# Nanobody substitutions against a CcdB family protein

The target was a CcdB family protein from Pseudomonadota.

Target sequence: MPQYDVYANSDLRTRNLIPYLIDLQADFMDDLETRLVAPLVPSGRRETPLPRLHPVVEIEGKRHHIVMQEMAAVPRQALSGRPVANLSDRSYEITAAIDFLVTGI

Starting nanobody (VHH), numbered sequentially along the chain: QVQLQESGGGLVQAGGSLRLSCAASGTTFSLNLMGWYRQAPGKERELVAGILGNVGTDYADSVKSRFTISRDNAKNTVYLQMNSLKPEDTAVYYCAASRPGGFRFAYWGQGTQVTVSS

Folding the sequences together gives this model.
């Protein structure tokens, strides 16, 4: 499972609020039963108070924030189906947001 | 053990406003995902508004620009400000919340009745 793959949220009750999840877990850890993910939420009219923590990305033609502080482990099967995108070309920005969350730098 | 308690419902004339509150108890953890659903008689329960942390919000199309969801994380409380109410907004309103670190609604309140008269 490639790092930075983006999956559609399969939970119909929350899909409109959280359309996608991004897989943050390194590629060589494919044997684990869980994946560390962060939610992508639509970029509405509201600006984030912490833009370094919430990188803006375009998924399927629409802008989304990666809400890094809401990352969590999910069961591997929650990331089912074909990923809709891969954000490895934004890896510096995503990694910087994780570093900011963890270290404050 | 998490319990959600709605308040602020009642009877209001069309064009009026109400503010619903939903307080979470029975946990020391903040609930990341919170929201409001409603169910009118004979209809399915539908999402009205949801909020993830302080960043992500979603609204049903029928309530956009009239309703605003907000939260007070220190109190584990979510609010729904309902303006320009219409008779079709009449329903039982339910609060919902996720487990900490979760992306699915796991807890539900008992509901509060909102009735909008013409």
């Amino acid at each position: 499972m490639p790092q930075y793959d983006v999956y559609a949220n399969s939970d119909l009750r929350t899909r409109n609020l959280i359309p996608y999840l991004i897989d943050l877990q390194a590629d060589f850890m494919d044997d684990l039963e869980t994946r560390l993910v962060a939610p992508l939420v639509p970029s509405g009219r509201r600006e984030t108070p912490l833009p370094r923590l919430h990188p803006v990305v375009e998924i399927e033609g629409k802008r989304h924030h990666i809400v890094m502080q809401e990352m969590a482990a999910v069961p591997r099967q929650a990331l089912s189906g074909r990923p809709v995108a891969n954000l490895s070309d934004r890896s510096y920005e995503i990694t910087a947001a994780i570093d900011f969350l963890v270290t404050g730098i | 053990q998490v319990q959600l308690q709605e308040s602020g419902g009642g009877l209001v004339q069309a064009g009026g406003s109400l503010r619903l509150s939903c307080a979470a108890s029975g946990t020391t953890f903040s609930l990341n995902l919170m929201g409001w659903y409603r169910q009118a008689p004979g209809k399915e329960r539908e999402l009205v508004a949801g909020i993830l942390g302080n960043v992500g919000t979603d609204y049903a199309d029928s309530v956009k620009s009239r309703f605003t969801i907000s939260r007070d994380n220190a109190k584990n409380t979510v609010y729904l400000q309902m303006n320009s109410l219409k008779p079709e907004d009449t329903a039982v309103y339910y609060c919902a919340a996720s487990r900490p670190g979760g992306f699915r609604f796991a807890y539900w309140g008992q509901g509060t009745q909102v009735t909008v008269s013409s």

All structures and effects on binding described here were computed by a structure prediction model, not measured in a laboratory.

## 1. D58->K

Predicted affinity decreased with D58->K, a charge reversal in the binder's CDR2. Neither the starting design nor this variant could be placed reliably on the target, so contacts could not explain the difference. The starting design remained the current lead.

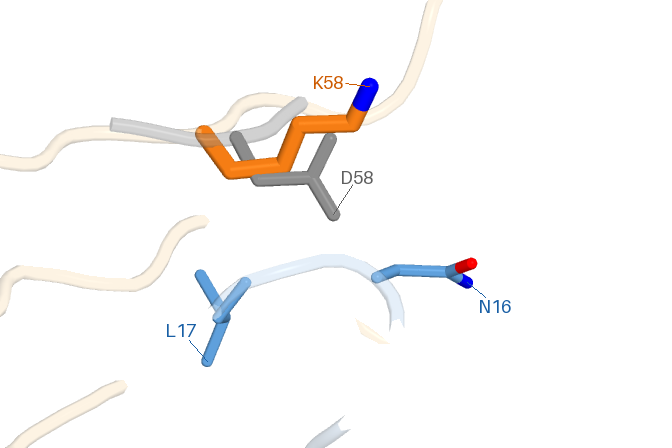
D58->K, with the old side chain in gray, the new one in orange and target residues N16 and L17 in blue. Each close-up shows one of several predicted models, with close polar atoms joined by dashes; the text goes by what most predictions agree on, which may be fewer bonds.

## 2. F103->Y

With F103->Y in CDR3, the modelled interaction got stronger, and the variant became the current lead. The nanobody now had a defined binding mode, with Y103 in a hydrophobic pocket formed by target I18 and the strand residues L21, V37, P39, A72 and V74.

Its side chain hydrogen bonded to the backbone of target E70 and A72, and its own backbone bonded to target T14. Tyrosine adds only a hydroxyl to phenylalanine, so that group probably fixed the ring in place by pairing with the pocket's polar backbone atoms.

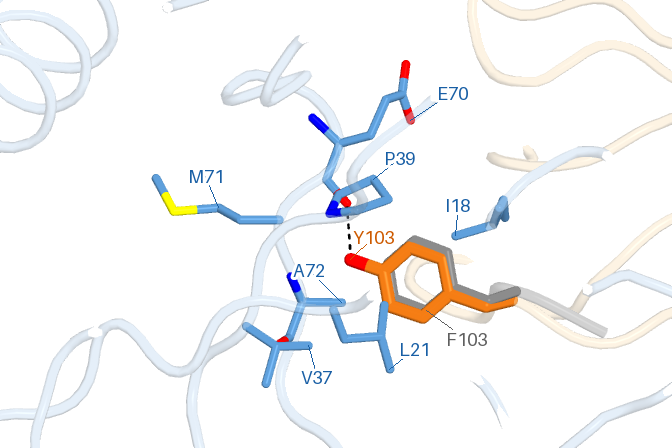
F103->Y among target residues I18, L21, V37, P39, E70, M71 and A72.

## 3. G50->E/L52->G

The CDR2 pair G50->E/L52->G was predicted to be very harmful, leaving no reliable binding mode. In the current lead, G50 grazed target L17, while L52 lay against target L17, I18, P39 and E70. Glutamate may have crowded a charge against a nonpolar surface, and glycine removed a hydrophobic side chain. Either could have caused the loss.

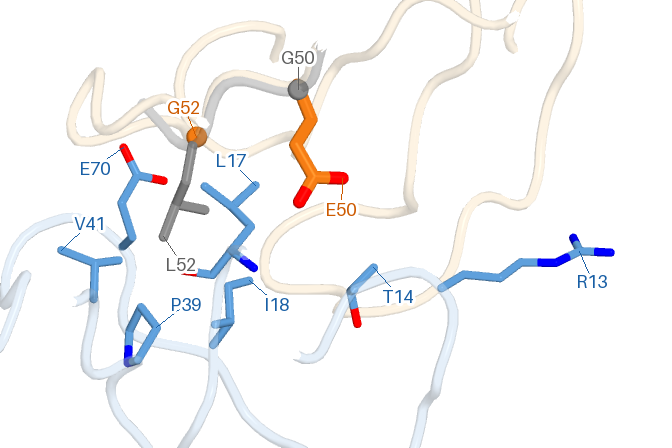
G50->E/L52->G overlaid on the earlier design's pose, with target residues including L17, I18, P39 and E70.

## 4. N32->A/L52->A/Y103->F

Predicted affinity decreased sharply with N32->A/L52->A/Y103->F, which altered all three CDRs, and the nanobody's placement became uncertain. Binder N32 had only brushed target E70 and A72. The likelier causes were the shortening of L52 and the loss of the Y103 hydroxyl, which the starting design also lacked, though their effects were not separated.

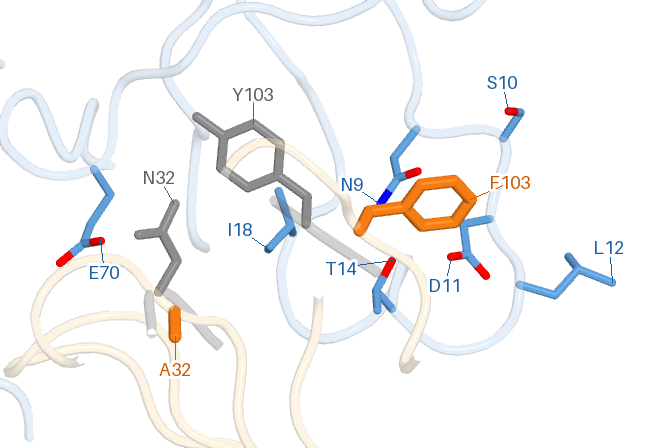
Y103->F and N32->A overlaid on the earlier design's pose, with target residues including D11, T14, I18 and E70.

## 5. G53->L/N54->G/D58->K

G53->L/N54->G/D58->K, all in CDR2, made the modelled interaction much weaker, and no dependable complex emerged. Binder D58 had rested on target N16 and L17 and formed a salt bridge with target R45, which lysine would be expected to repel. Binder G53 had only skimmed target E70 and N54 had no consistent partner, but moving a glycine could also have reshaped the loop.

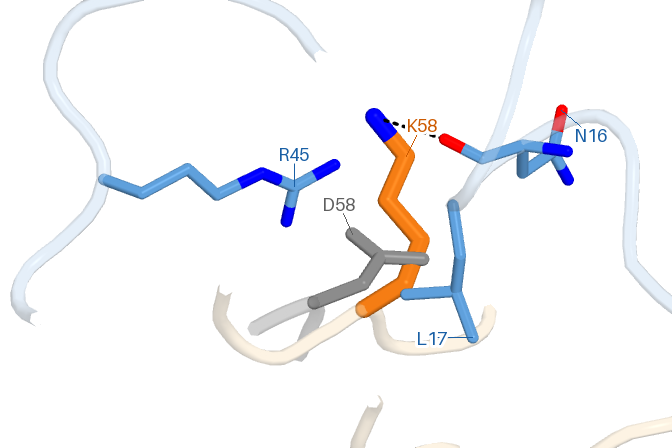
D58->K with target residues N16, L17 and R45.

## 6. D58->W/P100->A

D58->W/P100->A, in CDR2 and CDR3, was predicted to be helpful, and both substitutions were carried forward. W58 gave up the salt bridge but stayed against the target's helical N16 and L17, where a broad aromatic ring plausibly covered the leucine better than aspartate had. Position 100 had no persistent contact before or after, although removing proline could have mattered through loop shape.

Elsewhere, binder N32 gained a hydrogen bond to target E70, binder V55 met target H54, and binder F105 settled against target R13.

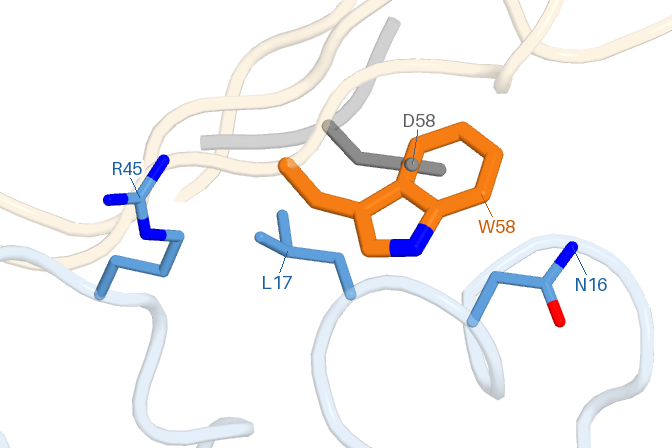
D58->W beside target residues N16, L17 and R45.

## 7. G50->R

G50->R in CDR2 caused a large decrease in predicted affinity. Glycine had lain just within reach of target L17, whereas the arginine variant had no trustworthy placement. The position probably had little room for a long, charged side chain, which would also fit the earlier glutamate result.

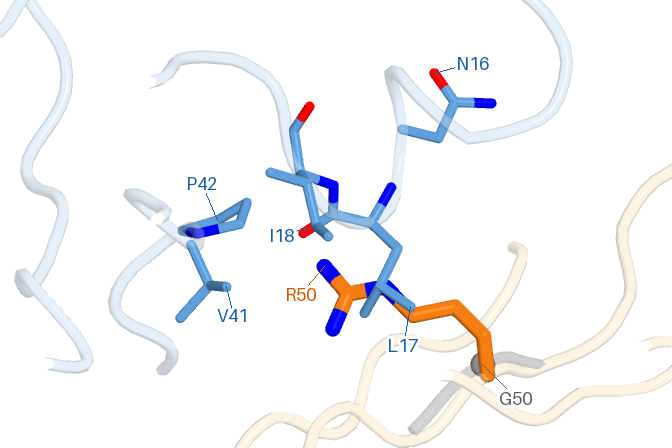
G50->R overlaid on the earlier design's pose, with target residues N16, L17, I18, V41 and P42.

## 8. G50->H/V55->Q/W58->V

The modelled interaction got far weaker with G50->H/V55->Q/W58->V in CDR2, and the binding mode was unresolved. Histidine again added bulk near target L17. Glutamine made position 55 polar where valine had touched target H54 and V67, and valine at 58 offered less surface to target N16 and L17. Any of these could have contributed.

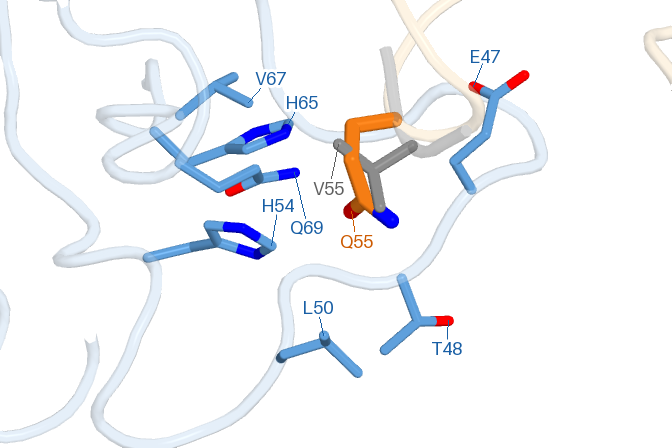
V55->Q with target residues including T48, H54, V67 and Q69.

## 9. G53->R/G101->R

G53->R/G101->R, in CDR2 and CDR3, was predicted to be harmful. R53 turned a glancing contact with target E70 into a salt bridge, while R101, like the glycine before it, only grazed target A72. Binder L52 gained contact with target V67, and the backbone of binder T57 bonded to target E47.

However, binder N32 lost its hydrogen bond to target E70, and L52 left target I18 and E70. The new interactions apparently did not make up for those displaced.

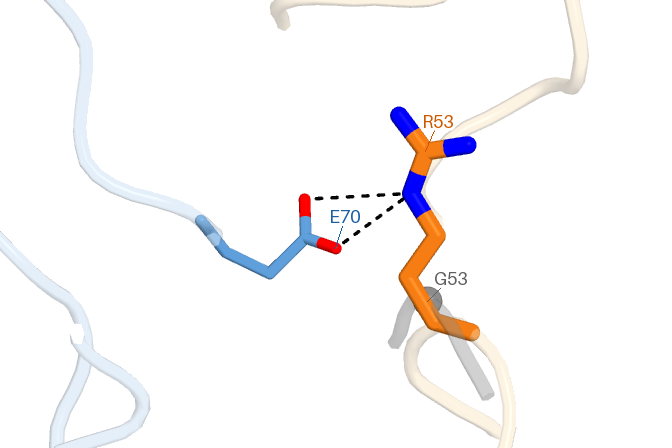
G53->R with target residue E70.

## 10. Y103->W

Predicted affinity decreased greatly with Y103->W in CDR3, and the nanobody no longer had a clear position on the target. Tryptophan was probably too large for the pocket that tyrosine had filled, and it had no hydroxyl to offer the backbone of target E70 and A72. An aromatic ring alone was evidently not enough.

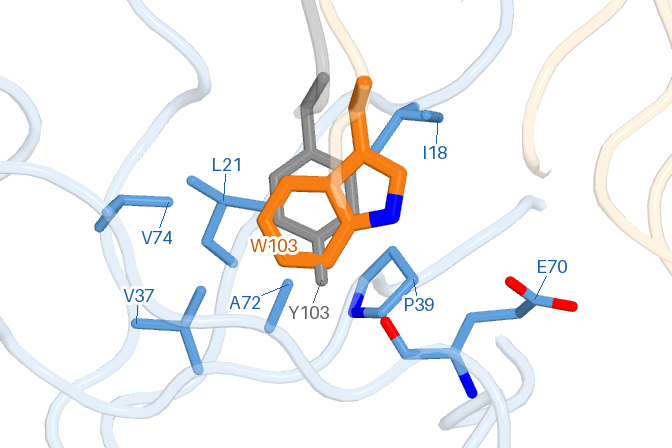
Y103->W among target residues I18, L21, V37, P39, E70, A72 and V74.

## 11. N32->Y/V55->H

N32->Y/V55->H, in CDR1 and CDR2, was predicted to be strongly harmful and gave no credible complex. Binder N32 had hydrogen bonded to target E70, and V55 had nestled against target H54 and V67. Both compact residues became rings that may not have fitted, but the loss could not be assigned to either one.

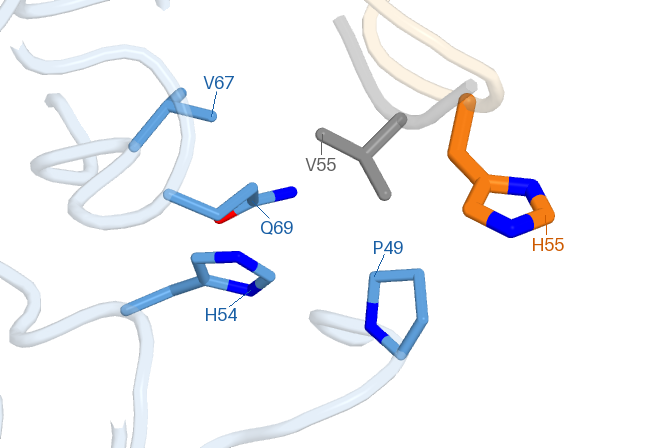
V55->H overlaid on the earlier design's pose, with target residues P49, H54, V67 and Q69.

## 12. T57->Y

Predicted affinity increased with T57->Y in CDR2, making this variant the current lead. Threonine had made only faint contact with target L17, whereas tyrosine lay against target loop residues R46 and E47. An aromatic ring can cover the aliphatic parts of such charged side chains, which likely explained the gain. Binder N32 also fitted more closely against target E70, while binder L33 eased away from target T14.

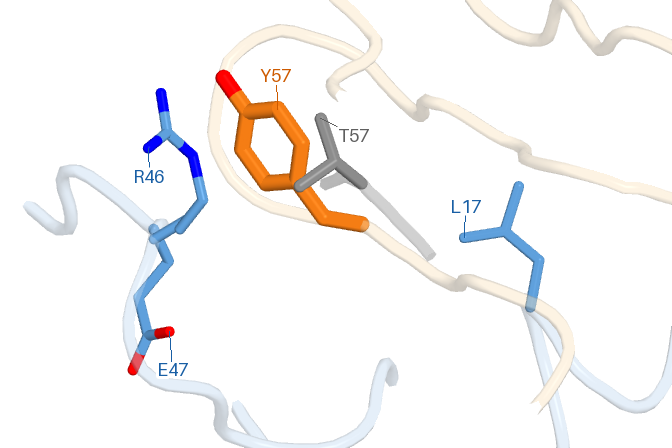
T57->Y with target residues L17, R46 and E47.

## 13. N54->L/Y103->E/F105->V

With N54->L/Y103->E/F105->V, spanning CDR2 and CDR3, the modelled interaction got much weaker and its geometry became uncertain. Binder N54 had bonded through its backbone to target T48, and F105 had covered target R13 and T14. Placing a charged glutamate in the hydrophobic Y103 pocket was the most obvious suspect, although this variant did not isolate it.

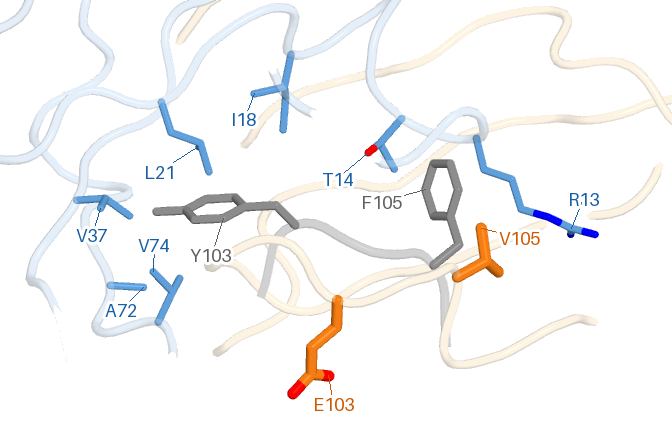
Y103->E/F105->V overlaid on the earlier design's pose, with target residues R13, T14, I18, L21, V37, A72 and V74.

## 14. L33->W

L33->W in CDR1 was predicted to be very harmful. Leucine had sat against target L17 and I18, and with tryptophan no convincing binding mode remained. Both side chains are hydrophobic, so the problem was probably size or shape.

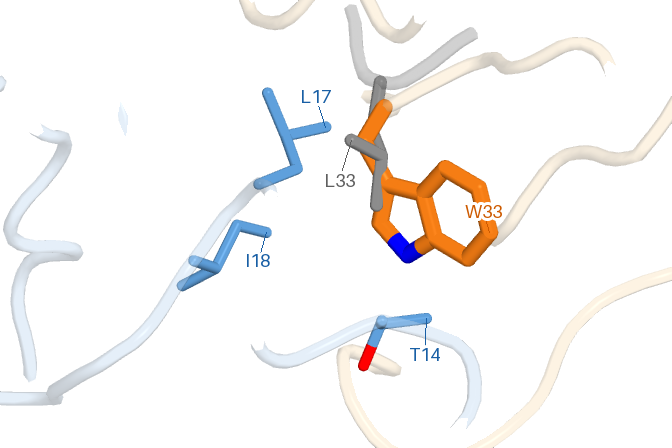
L33->W with target residues T14, L17 and I18.

## 15. G56->I/Y103->L

G56->I/Y103->L, in CDR2 and CDR3, decreased predicted affinity steeply. Where glycine had skimmed target L17 and V41, I56 made fuller contact with target V41 and V67. L103 still reached target I18, P39 and A72, but lost L21, V37, V74 and the hydrogen bonds that tyrosine had made.

Nearby contacts shifted too: binder W58 gained a bond to the backbone of target N16, for example, while binder F105 left target R13. The partly emptied pocket was the likeliest cause, though I56 was never tried alone.

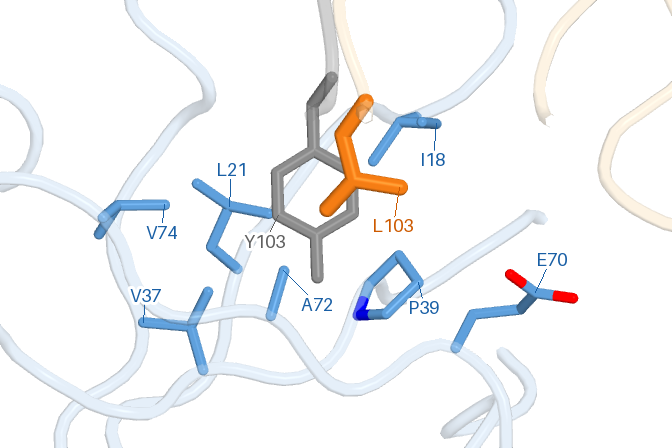
Y103->L among target residues I18, L21, V37, P39, E70, A72 and V74.

## 16. T28->S/Y59->Q/G102->S

The modelled interaction got stronger with T28->S/Y59->Q/G102->S, one substitution in each CDR, and all three entered the current lead. The contacts did not explain this. None of the new residues touched the target consistently, and of the old ones only Y59 had brushed it, at R46. Binder L33 even loosened its contact with target L17 and I18.

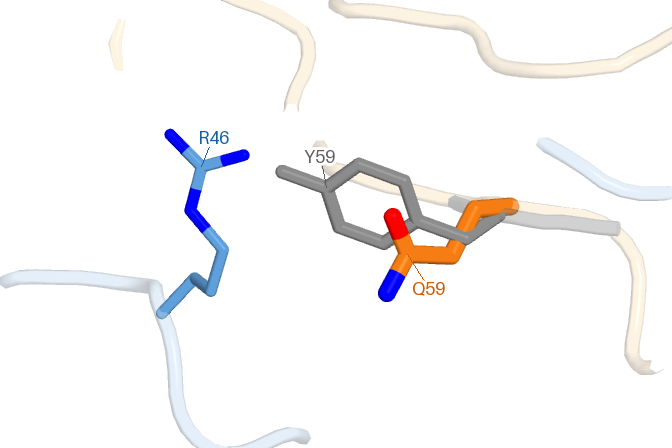
Y59->Q with target residue R46.

## 17. W58->K

W58->K in CDR2 was predicted to be harmful. Lysine kept the contacts with target N16 and L17, and binder L33 moved closer to target T14 and I18. A flexible, charged chain presumably covered the helix less well than tryptophan, and nearby target R45 may have disfavored the positive charge.

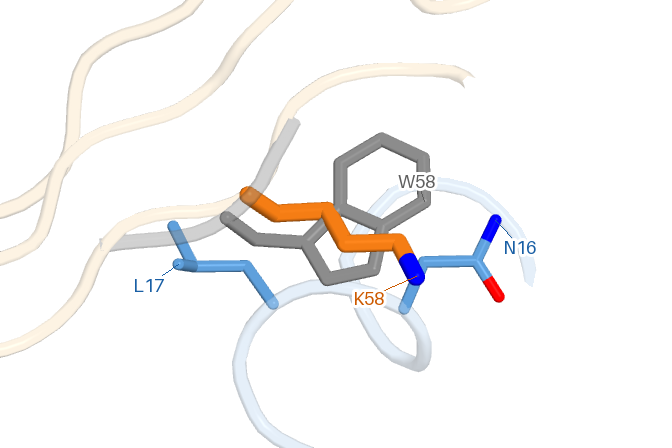
W58->K beside target residues N16 and L17.

## 18. L33->S

Predicted affinity decreased with L33->S in CDR1. Leucine had lightly touched target T14, L17 and I18, while serine kept only a faint contact with L17. Binder R104 also lost its close fit against target D11. Together with the tryptophan result, this suggested that position 33 suited a medium-sized hydrophobic residue.

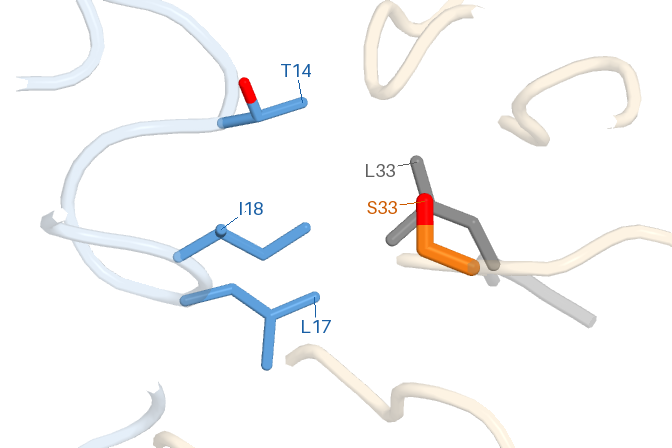
L33->S with target residues T14, L17 and I18.

## 19. N32->L/L52->P/G56->R

N32->L/L52->P/G56->R, in CDR1 and CDR2, made the modelled interaction far weaker, with no reliable placement. The leucine side chain could not replace the hydrogen bond from N32 to target E70. Proline may have distorted the stretch where L52 met target I18, P39 and E70, and arginine added bulk and charge near target L17 and V41. Their individual effects remained unknown.

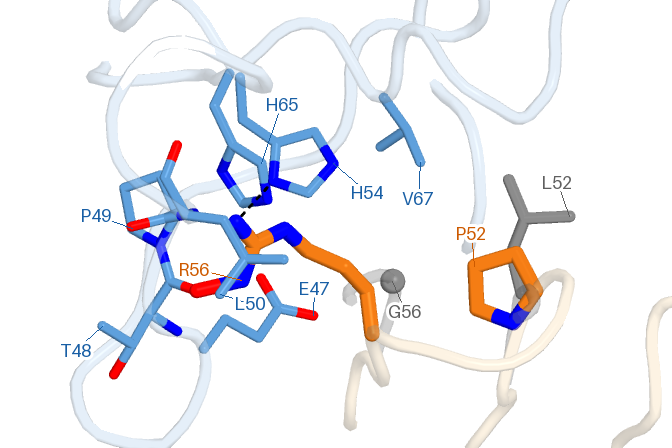
L52->P/G56->R with target residues including E47, T48, H54 and V67.

## What this target wants from a binder

The best design was variant 16, which carried T28->S/T57->Y/D58->W/Y59->Q/P100->A/G102->S/F103->Y. Its predicted binding was far stronger than that of the starting design, although the interface was modelled with only moderate confidence.

Final sequence: QVQLQESGGGLVQAGGSLRLSCAASGTSFSLNLMGWYRQAPGKERELVAGILGNVGYWQADSVKSRFTISRDNAKNTVYLQMNSLKPEDTAVYYCAASRAGSYRFAYWGQGTQVTVSS

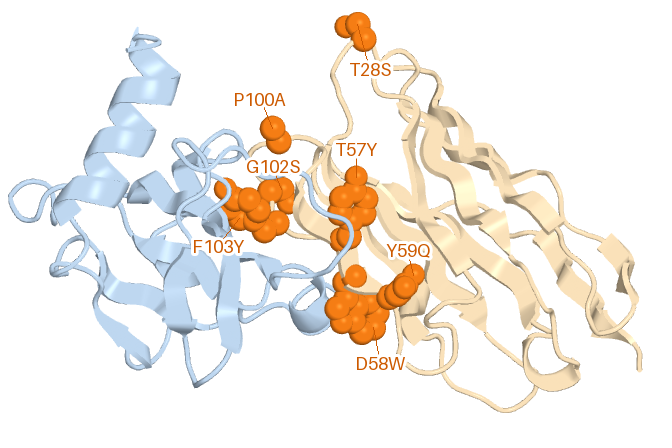
The whole final complex, with the target in pale blue, the binder in pale orange and the side chains that differ from the start as orange spheres.

Above all, the predictions favored tyrosine at binder position 103. Its ring filled the pocket of target I18, L21, V37, P39, A72 and V74, and its hydroxyl reached the target backbone. Phenylalanine and tryptophan were poorer in direct comparisons, as were the combined variants containing leucine or glutamate.

Around that anchor, they favored aromatic residues in CDR2, with Y57 on target R46 and E47 and W58 on target N16 and L17. The best design also kept modest hydrophobic side chains at L33, L52 and V55, and a small hydrogen bond donor, N32, facing target E70.

Other contacts were modelled but never probed individually. Binder R104 formed a salt bridge with target D11, and F105 lay against target T14. From the binder's framework, Y37 and W108 met target R13, and the I69 backbone bonded to target R46.

The predictions argued against replacing binder G50 with a bulky or charged residue, placing lysine at 58, or making position 33 much larger or small and polar. They also gave no support to adding a salt bridge to target E70 at the expense of the contacts already there.